# Designing a minibinder against a DUF429 domain-containing protein

The target is a DUF429 domain-containing protein from Pseudomonadota, and the sequence used may represent one domain of it.

Target sequence: MTTAATPPLRGVDFTSRPTPRKPVTLAEGRLIGDVLRLERLRALPDEAAFAASLREPGPWLGGFDLPFGLPRELVTALGWPATWHDLIAHYRTLDRAEIRATFAAFCNARPAGAKFAHRACDRPAGSSPSMKWVNPPVAFMLHAGVPALLDAGCTLPGFHAGDPTRTALEAYPGLLARELLGARSYKSDDRARQTPERLLARRDLVDALEQGRTRLGLRLKLTVAQHDTLVADASGDRLDAVLCLVQTAWASRQPRHGWPAQVDGVEGWILTA

The starting design was a strongly acidic, 78-residue minibinder with four helices.

Starting sequence: DDDDDDDFDDDDEDIDNLTSQELKLMNIAAEIMDEKEDSGDGDEAELRAELRKVLKKHAPDLTPDDIEFLIEMFMDRR

Predicted starting complex, target first:
């Protein structure tokens, strides 16, 4: 991938069991100079549609809102395979009940204040620990999403060399949203909690992205209709996909996609963290 | 200091301080959510009611405020 010819970019708001009413949301965009143009929003209503989207011909570079790795401390404590490929091969064989039981036993054996293991990137990003199995069930997002990326033949830099024209990175829209909004909440899946304050927060967030008021050095370019769609979406799924798209655009201009020099191979790193 | 004023942000820093009872309740909630996985927002009120009923049954010593705190922690998907 070169800075002179940035590939088509993707930002993905992921859910592990998508349905037509709660799909995977895919944002597509193009970066020219420092301006990221949103080209299209797509809804992927089931696992087959998500898998098909990954097999679409490259080039594309995508940021996906799901963990790509587990904490080294957890992996070691469980005696699980120590390399990422073998770890994913093992993890994908477990069902959700086995995962819940295993991770709960790990947590129960640990003292208060340290119940969960965290990846090195999780706390700096303000992300859930990637082993968390309740909403957001990021452990199950990893369990569904990483095998789908591997089976589609994608390259996962730092983890897996697949098709270099179809490259997937770990994004986290909450990191960028928190940098712009602080503690203000901007979304809810619960209609009773879809408040005017959250609407204003989404408007402020979108306006900040359009004005380039992030540390990422990019401006988001939207039509009026796109702006209004992002602000009106009270669940925030479309806006989250766009936030992932912005993180991906930033990563496309960074050496090693912005990973620090020392990253544990089973953990990976979250874009912009 | 009311429950309605104690919104959880998407920040999960407090999960490391869960008690063993709260972790058990979290697992019970996770099983219910996994079994009741539906599309659509229309089922959320029913899910909350079932969680409330089951949490009260498994933890009768918790106040209604504690129960609502746990439900909010388990249900919020920011």
């Amino acid at each position: 991938m070169t800075t002179a010819a940035t590939p088509p970019l993707r930002g993905v708001d992921f859910t592990s069991r998508p349905t037509p009413r709660k799909p995977v949301t895919l944002a597509e965009g193009r970066l020219i100079g420092d301006v990221l143009r949103l080209e299209r929003l797509r809804a992927l209503p089931d696992e087959a549609a998500f898998a098909a989207s990954l097999r679409e011909p490259g080039p594309w570079l995508g940021g996906f809102d799901l963990p790509f790795g587990l904490p080294r401390e957890l992996v070691t404590a469980l005696g699980w395979p120590a390399t990422w490929h073998d770890l994913i091969a093992h993890y994908r064989t477990l069902d959700r009940a086995e995962i819940r039981a295993t991770f709960a036993a790990f947590c129960n054996a640990r003292p208060a204040g340290a119940k969960f293991a965290h990846r090195a990137c999780d706390r700096p990003a303000g992300s859930s620990p990637s082993m968390k199995w309740v909403n957001p069930p990021v452990a199950f997002m990893l369990h569904a999403g990483v095998p789908a990326l591997l089976d589609a033949g994608c390259t996962l830099p730092g983890f897996h060399a697949g098709d270099p024209t179809r490259t997937a990175l770990e994004a986290y829209p909450g990191l960028l949203a928190r940098e712009l909004l602080g503690a203000r909440s901007y979304k809810s899946d619960d209609r009773a909690r879809q408040t005017p304050e959250r609407l204003l927060a989404r408007r402020d967030l979108v306006d900040a992205l359009e004005q380039g008021r992030t540390r990422l050095g990019l401006r988001l370019k939207l039509t009026v209709a796109q702006h209004d769609t992002l602000v009106a979406d009270a669940s925030g799924d479309r806006l989250d996909a766009v936030l992932c798209l912005v993180q991906t655009a930033w990563a496309s201009r960074q050496p090693r996609h912005g990973w620090p020099a020392q990253v544990d191979g089973v953990e990976g790193w979250i874009l912009t963290a | 200091d009311d429950d309605d004023d104690d919104d959880f942000d998407d920040d999960d820093e407090d999960i490391d301080n869960l008690t063993s009872q709260e972790l058990k309740l979290m697992n019970i909630a996770a099983e219910i959510m996994d079994e009741k996985e539906d599309s659509g927002d229309g089922d959320e009120a029913e899910l909350r009611a079932e969680l409330r009923k089951v949490l009260k049954k498994h933890a009768p010593d918790l106040t209604p405020d504690d129960i609502e705190f746990l439900i909010e922690m388990f249900m919020d998907r920011r």

The target site is largely basic, with arginines in helices (R96, R100, R123) and loops (R17, R193). Its loops also present the nonpolar side chains of F116, W133 and V134, the polar N135 and the acidic D190. In the starting design, binder helix 1 lay against the target loop around G113 to F116, helix 2 crossed F116 and W133 toward the arginines, and helices 3 and 4 approached D190 and R193.

All structures and binding outcomes described here were computed, not measured. Each mutant was compared with the parent sequence, meaning the best design up to that point. Mutations always refer to binder residues.

## 1. R48->Y

The R48->Y mutant, in helix 3, was about as good a predicted binder as the parent sequence. R48 had formed a salt bridge with target D190 while sitting close to the like charge of target R193. Tyrosine made no steady contact. Losing an attraction and a repulsion together may have left the balance unchanged, and the mutation was not kept.

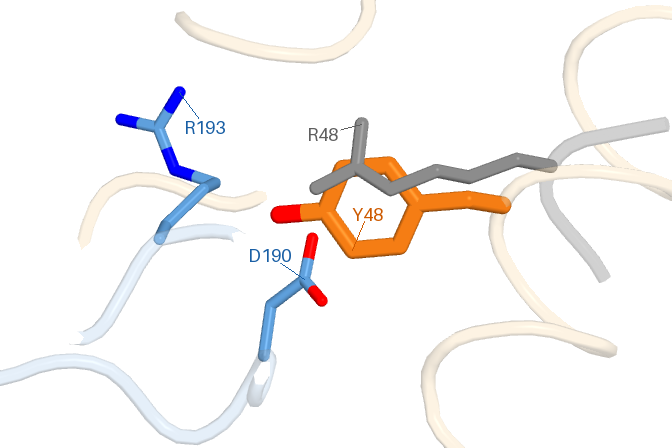
R48->Y near target D190 and R193, with the old side chain in gray, the new one in orange and target residues in blue. Dashes in these pictures mark polar contacts in a single prediction; the description keeps to bonds found in a majority of the models.

## 2. R78->D

Reversing the charge at the C-terminus with R78->D left predicted binding essentially unchanged. The backbone of R78 had hydrogen-bonded to target K187, whereas D78 had no consistent partner. The pose shifted, and binder E31 came to rest against target R100. The terminal hydrogen bond appeared dispensable, and the parent sequence stayed.

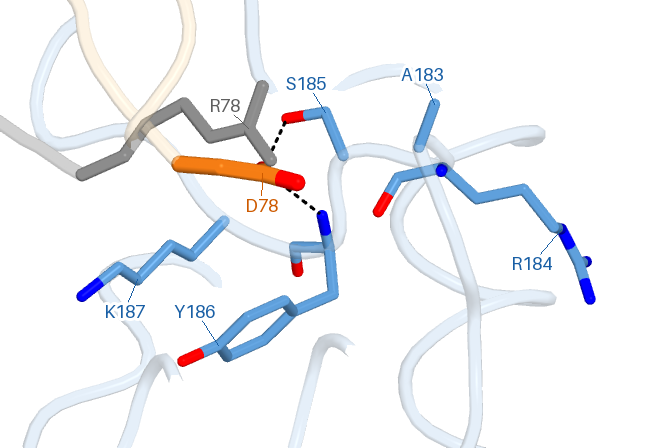
R78->D beside the target stretch from A183 to K187.

## 3. D7->N

D7->N, in the acidic N-terminal tail, gave neither a better nor a poorer predicted binder. D7 had only grazed target R193 and R198, and the neutral asparagine held no contact. Although a shift in pose brought binder N27 and E31 against target R100, there was no net benefit and the mutation was dropped.

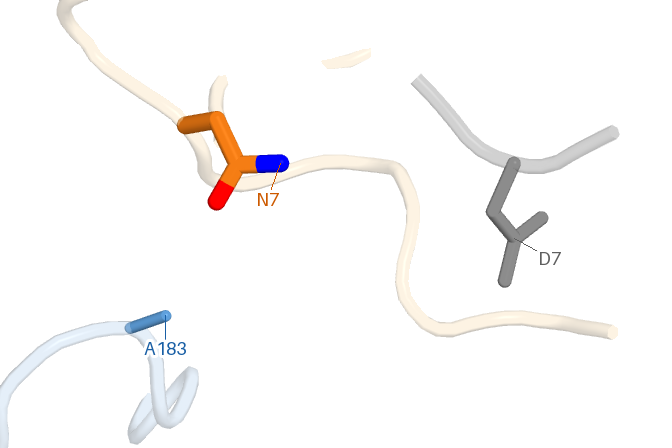
D7->N near target A183, with the old binder laid onto the new pose.

## 4. E72->K

With E72->K in helix 4, the mutant was a comparable predicted binder. E72 had formed a salt bridge with target R193, while lysine merely brushed target N135. Elsewhere, the backbone of binder D76 gained a hydrogen bond to N135, and binder I15 lost its packing against target P129. The salt bridge was apparently expendable or compensated for. E72 was retained.

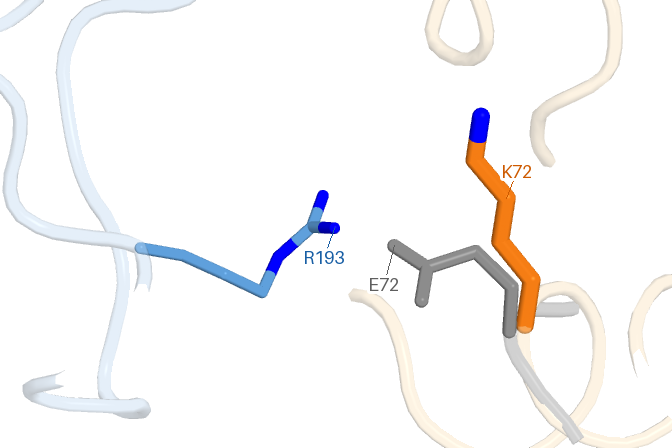
E72->K near target R193.

## 5. E44->P

E44->P, in helix 3, produced a better predicted binder. E44 had pressed against target D190, placing two negative charges together. Proline kept the packing without the charge, so relief of repulsion is a likely explanation, though its rigid backbone may also have mattered.

The pose shifted as well. Binder D12 now packed against target H118, binder R48 against target R193, and the backbone of binder M73 hydrogen-bonded to target N135. This mutant became the parent sequence.

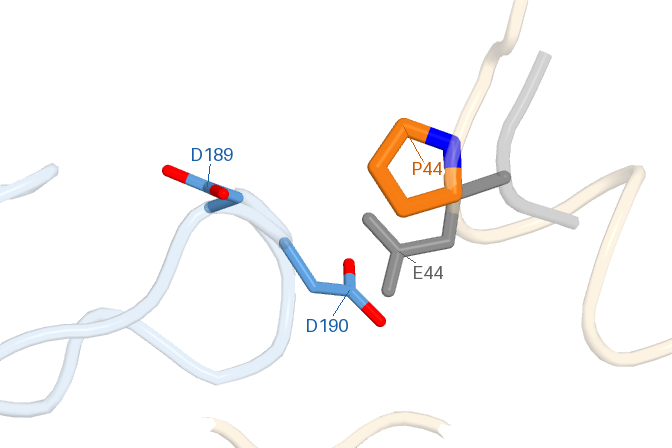
E44->P beside target D189 and D190.

## 6. D11->Q

The loop mutation D11->Q made no real difference to predicted binding. Neither residue had a steady contact with the target. In the shifted pose, neighboring binder D12 traded its packing on target H118 for a hydrogen bond to target S128 and a salt bridge with target K132. That exchange brought no advantage, and D11 remained.

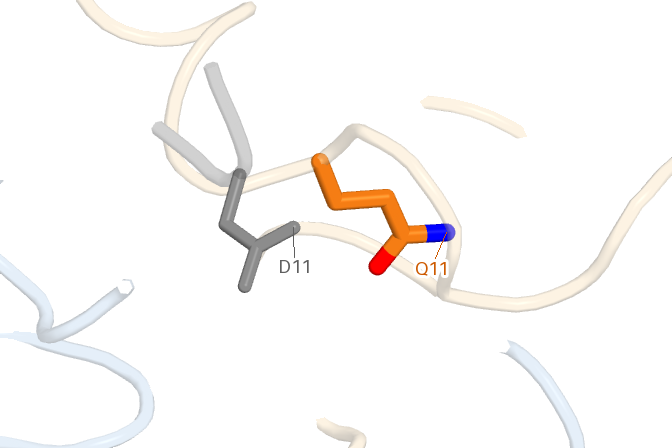
D11->Q with the old binder laid onto the new pose and no target residue close enough to draw.

## 7. E37->K and R78->E

Together, E37->K and R78->E yielded a predicted binder on a par with the parent sequence. In helix 2, E37 had formed salt bridges with target R17 and R96; lysine lost these but still lay against R17. At the terminus, R78 had by now no stable contact, while E78 packed against target K187 in a shifted pose. The two effects could have been small or could have offset each other. Neither mutation was carried forward.

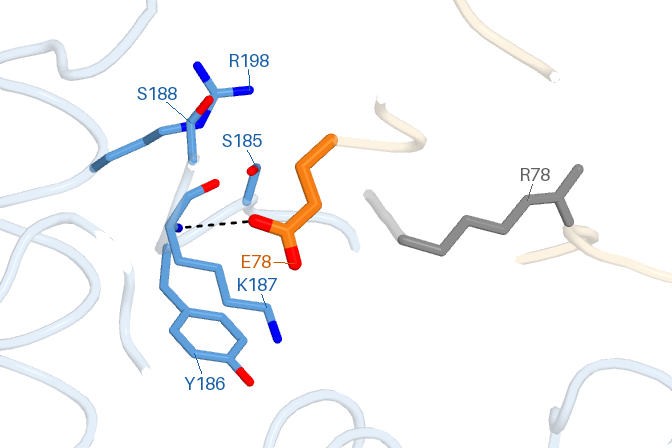
R78->E near target S185 to S188 and R198, with the old binder laid onto the new pose.

## 8. D76->Y

The mutant carrying D76->Y, just beyond helix 4, was a better predicted binder. Aspartate had made only glancing contact with target N135 and R198. Tyrosine packed against target R193, while binder R48 lost its packing on that residue as the pose shifted.

An aromatic ring offers a broad face for an arginine side chain to lie against, which probably made Y76 a more suitable neighbor for R193 than the positively charged R48. The mutation joined P44 in the parent sequence.

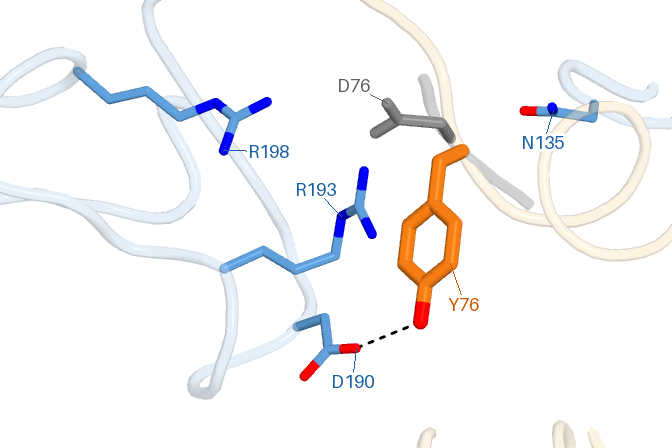
D76->Y among target N135, D190, R193 and R198.

## 9. N27->V and M73->F

Combining N27->V in helix 2 with M73->F in helix 4 gave a better predicted binder. N27 had packed against target R100 and hydrogen-bonded to target W133. Valine gave up the hydrogen bond and packed against both residues, as suits a nonpolar side chain beside an indole ring. F73 kept the backbone hydrogen bond that M73 had made to target N135.

Nearby, binder L23 gained packing on W133, and binder M26 gained packing on target K132 and a backbone hydrogen bond to W133. This suggests a closer fit of helix 2, but neither mutation was tested alone, so the credit belongs to the pair. Both entered the parent sequence.

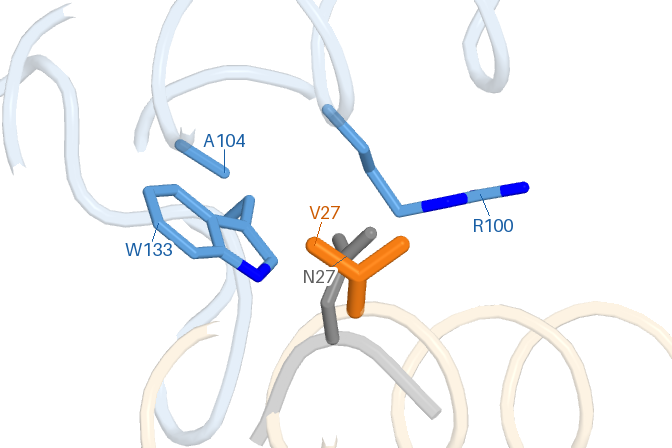
N27->V beside target R100, A104 and W133.

## 10. A30->E

A30->E, in helix 2, made the mutant a far poorer predicted binder. Alanine had lightly touched target R100, W133 and V134. The longer glutamate packed against R100, W133 and target F140, and the pose shifted. Binder M26 lost its packing on target F116 and K132, and binder M33 lost V134.

A new salt bridge from binder D34 to target R17 and packing of binder Y76 on target N135 did not compensate. Most likely, a larger, charged side chain fitted badly into this tight, aromatic spot and displaced the helix. Alanine was kept.

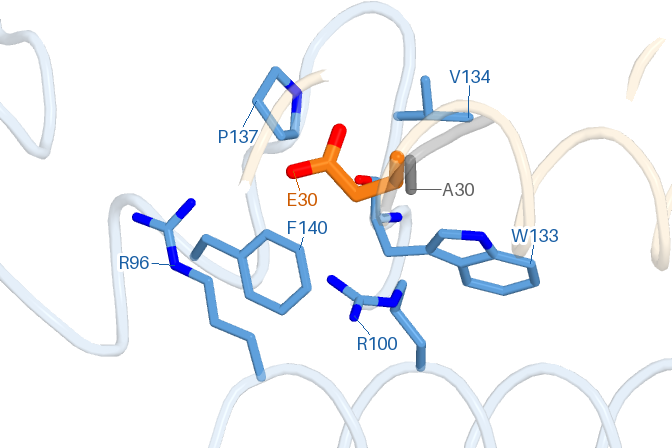
A30->E among target R96, R100, W133, V134, P137 and F140.

## 11. D38->E

Lengthening an acidic side chain in helix 2 with D38->E gave an equivalent predicted binder. Both residues packed against target R17, but only aspartate formed a salt bridge with it. That ion pair therefore seemed to contribute little. The parent sequence was unchanged.

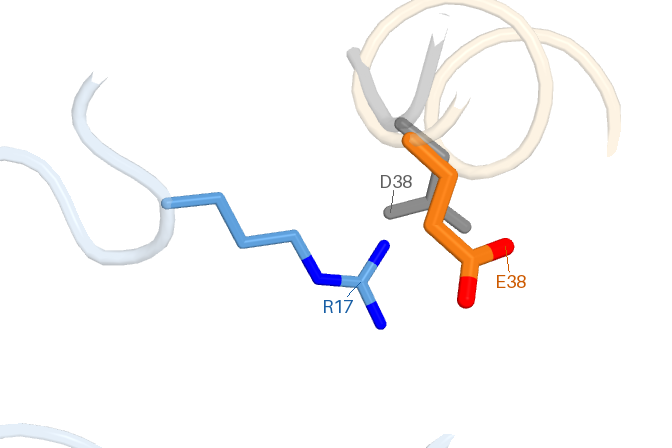
D38->E beside target R17.

## 12. D2->E

Predicted binding held level with D2->E. The mutation preserved the charge of a tail position where neither residue made lasting contact with the target, so there was little for it to alter. It was not adopted.

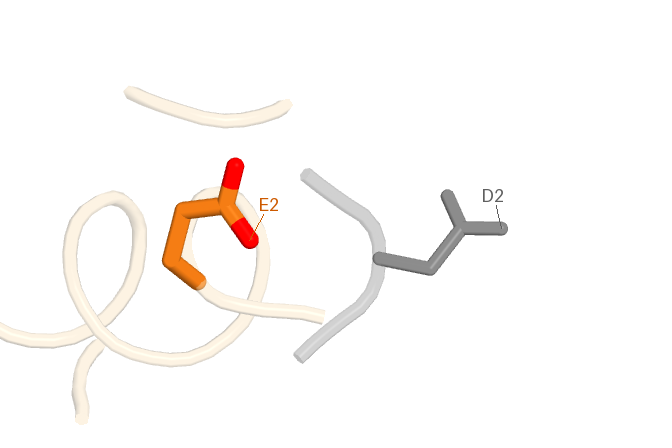
D2->E with the old binder laid onto the new pose and no target residue near enough to show.

## 13. F74->L and R77->G

The double mutant with F74->L and R77->G was a poorer predicted binder. F74, in helix 4, had only skimmed target V134 and N135, whereas leucine packed against V134 and made a backbone hydrogen bond to N135. R77, in the final loop, had brushed N135 and target P136; glycine brushed only N135.

The cost seemed to lie elsewhere. As the pose shifted, binder M26 lost its packing on target F116 and its backbone hydrogen bond to target W133, and binder Y76 lost its backbone hydrogen bond to N135. New contacts from binder D16 to target H118 and binder D34 to target R17 did not make up for this. The loss could not be assigned to either mutation, and both were discarded.

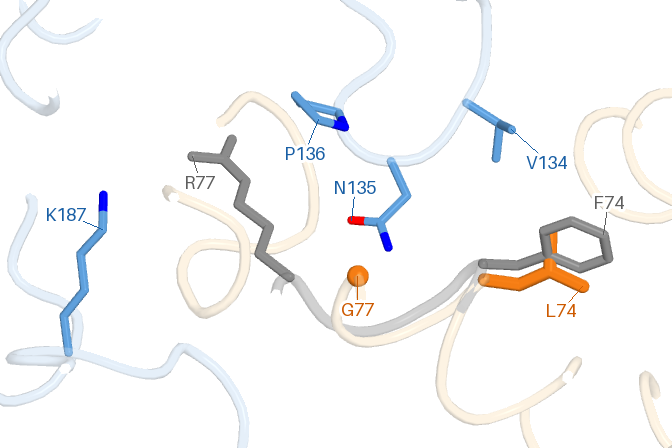
F74->L and R77->G near target V134, N135, P136 and K187.

## 14. E31->G and D38->V

Pairing E31->G with D38->V, both in helix 2, resulted in a poorer predicted binder. E31 had packed against target R100, which glycine scarcely reached. V38 still packed against target R17 but could not form a salt bridge, although binder D34 gained one with that arginine.

D38->E had lost the same salt bridge without penalty, which casts some suspicion on E31->G. However, glycine and valine both favor helices less than glutamate does, and the pair was never separated. Neither was kept.

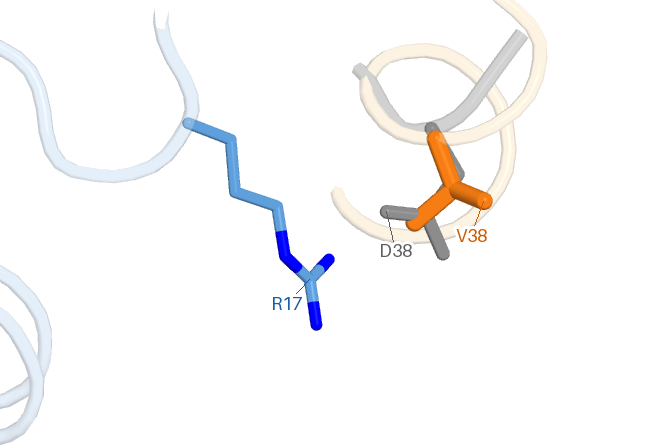
D38->V beside target R17.

## 15. G42->W

The loop mutation G42->W gave a predicted binder much like the parent sequence. Glycine had been in marginal contact with target R21, and tryptophan, for all its size, found no steady partner. Glycine stayed.

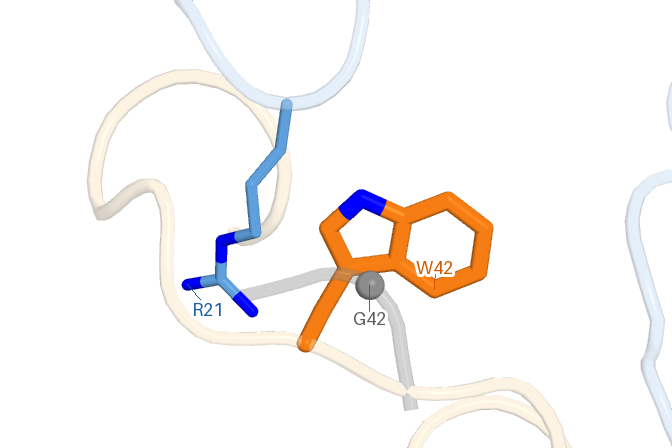
G42->W near target R21.

## The best design

The best design came from mutant 9 and carried N27->V, E44->P, M73->F and D76->Y. It was a far better predicted binder than the starting design, and its interface was modelled with confidence.

Final sequence: DDDDDDDFDDDDEDIDNLTSQELKLMVIAAEIMDEKEDSGDGDPAELRAELRKVLKKHAPDLTPDDIEFLIEFFMYRR

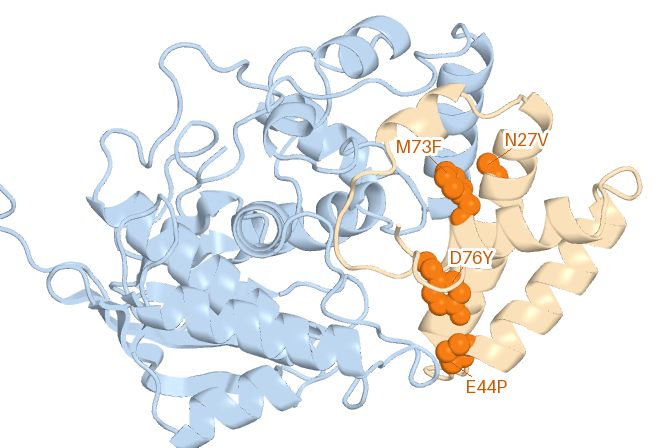
The final complex, with the target in pale blue, the binder in pale orange and side chains that differ from the start as orange spheres.

## What this target wants from a binder

The predictions favor nonpolar packing around target F116, W133 and V134, supplied by binder I15, L23, M26, V27 and M33. M26 lost its contact with F116 in two of the poorer predicted binders. Within this face, position 30 appears to need a small side chain such as alanine, and glutamate should be avoided there.

Polar contacts surrounded this patch. Binder D16 hydrogen-bonded to the target backbone from G113 to F116 and to H118, and formed a salt bridge with R123, while binder D34 paired with target R96 and R100. These acidic residues, like I15, L23, M26 and M33, were never mutated, so their importance is inferred from the models.

Near target D190 and R193, the predictions favor an uncharged residue such as proline at binder position 44 and an aromatic one at 76. In the final model, Y76 packed against both target residues and hydrogen-bonded to D190, and the backbones of F73 and Y76 bonded to target N135.

The predictions argue against an acid beside D190, and against the tested pairs that put glycine at binder position 31 or 77. They showed little sensitivity to mutations in the acidic tail or to losing the salt bridges at positions 38, 48 and 72. On this basic site, they favor close packing with well-placed charges over simply adding negative charge.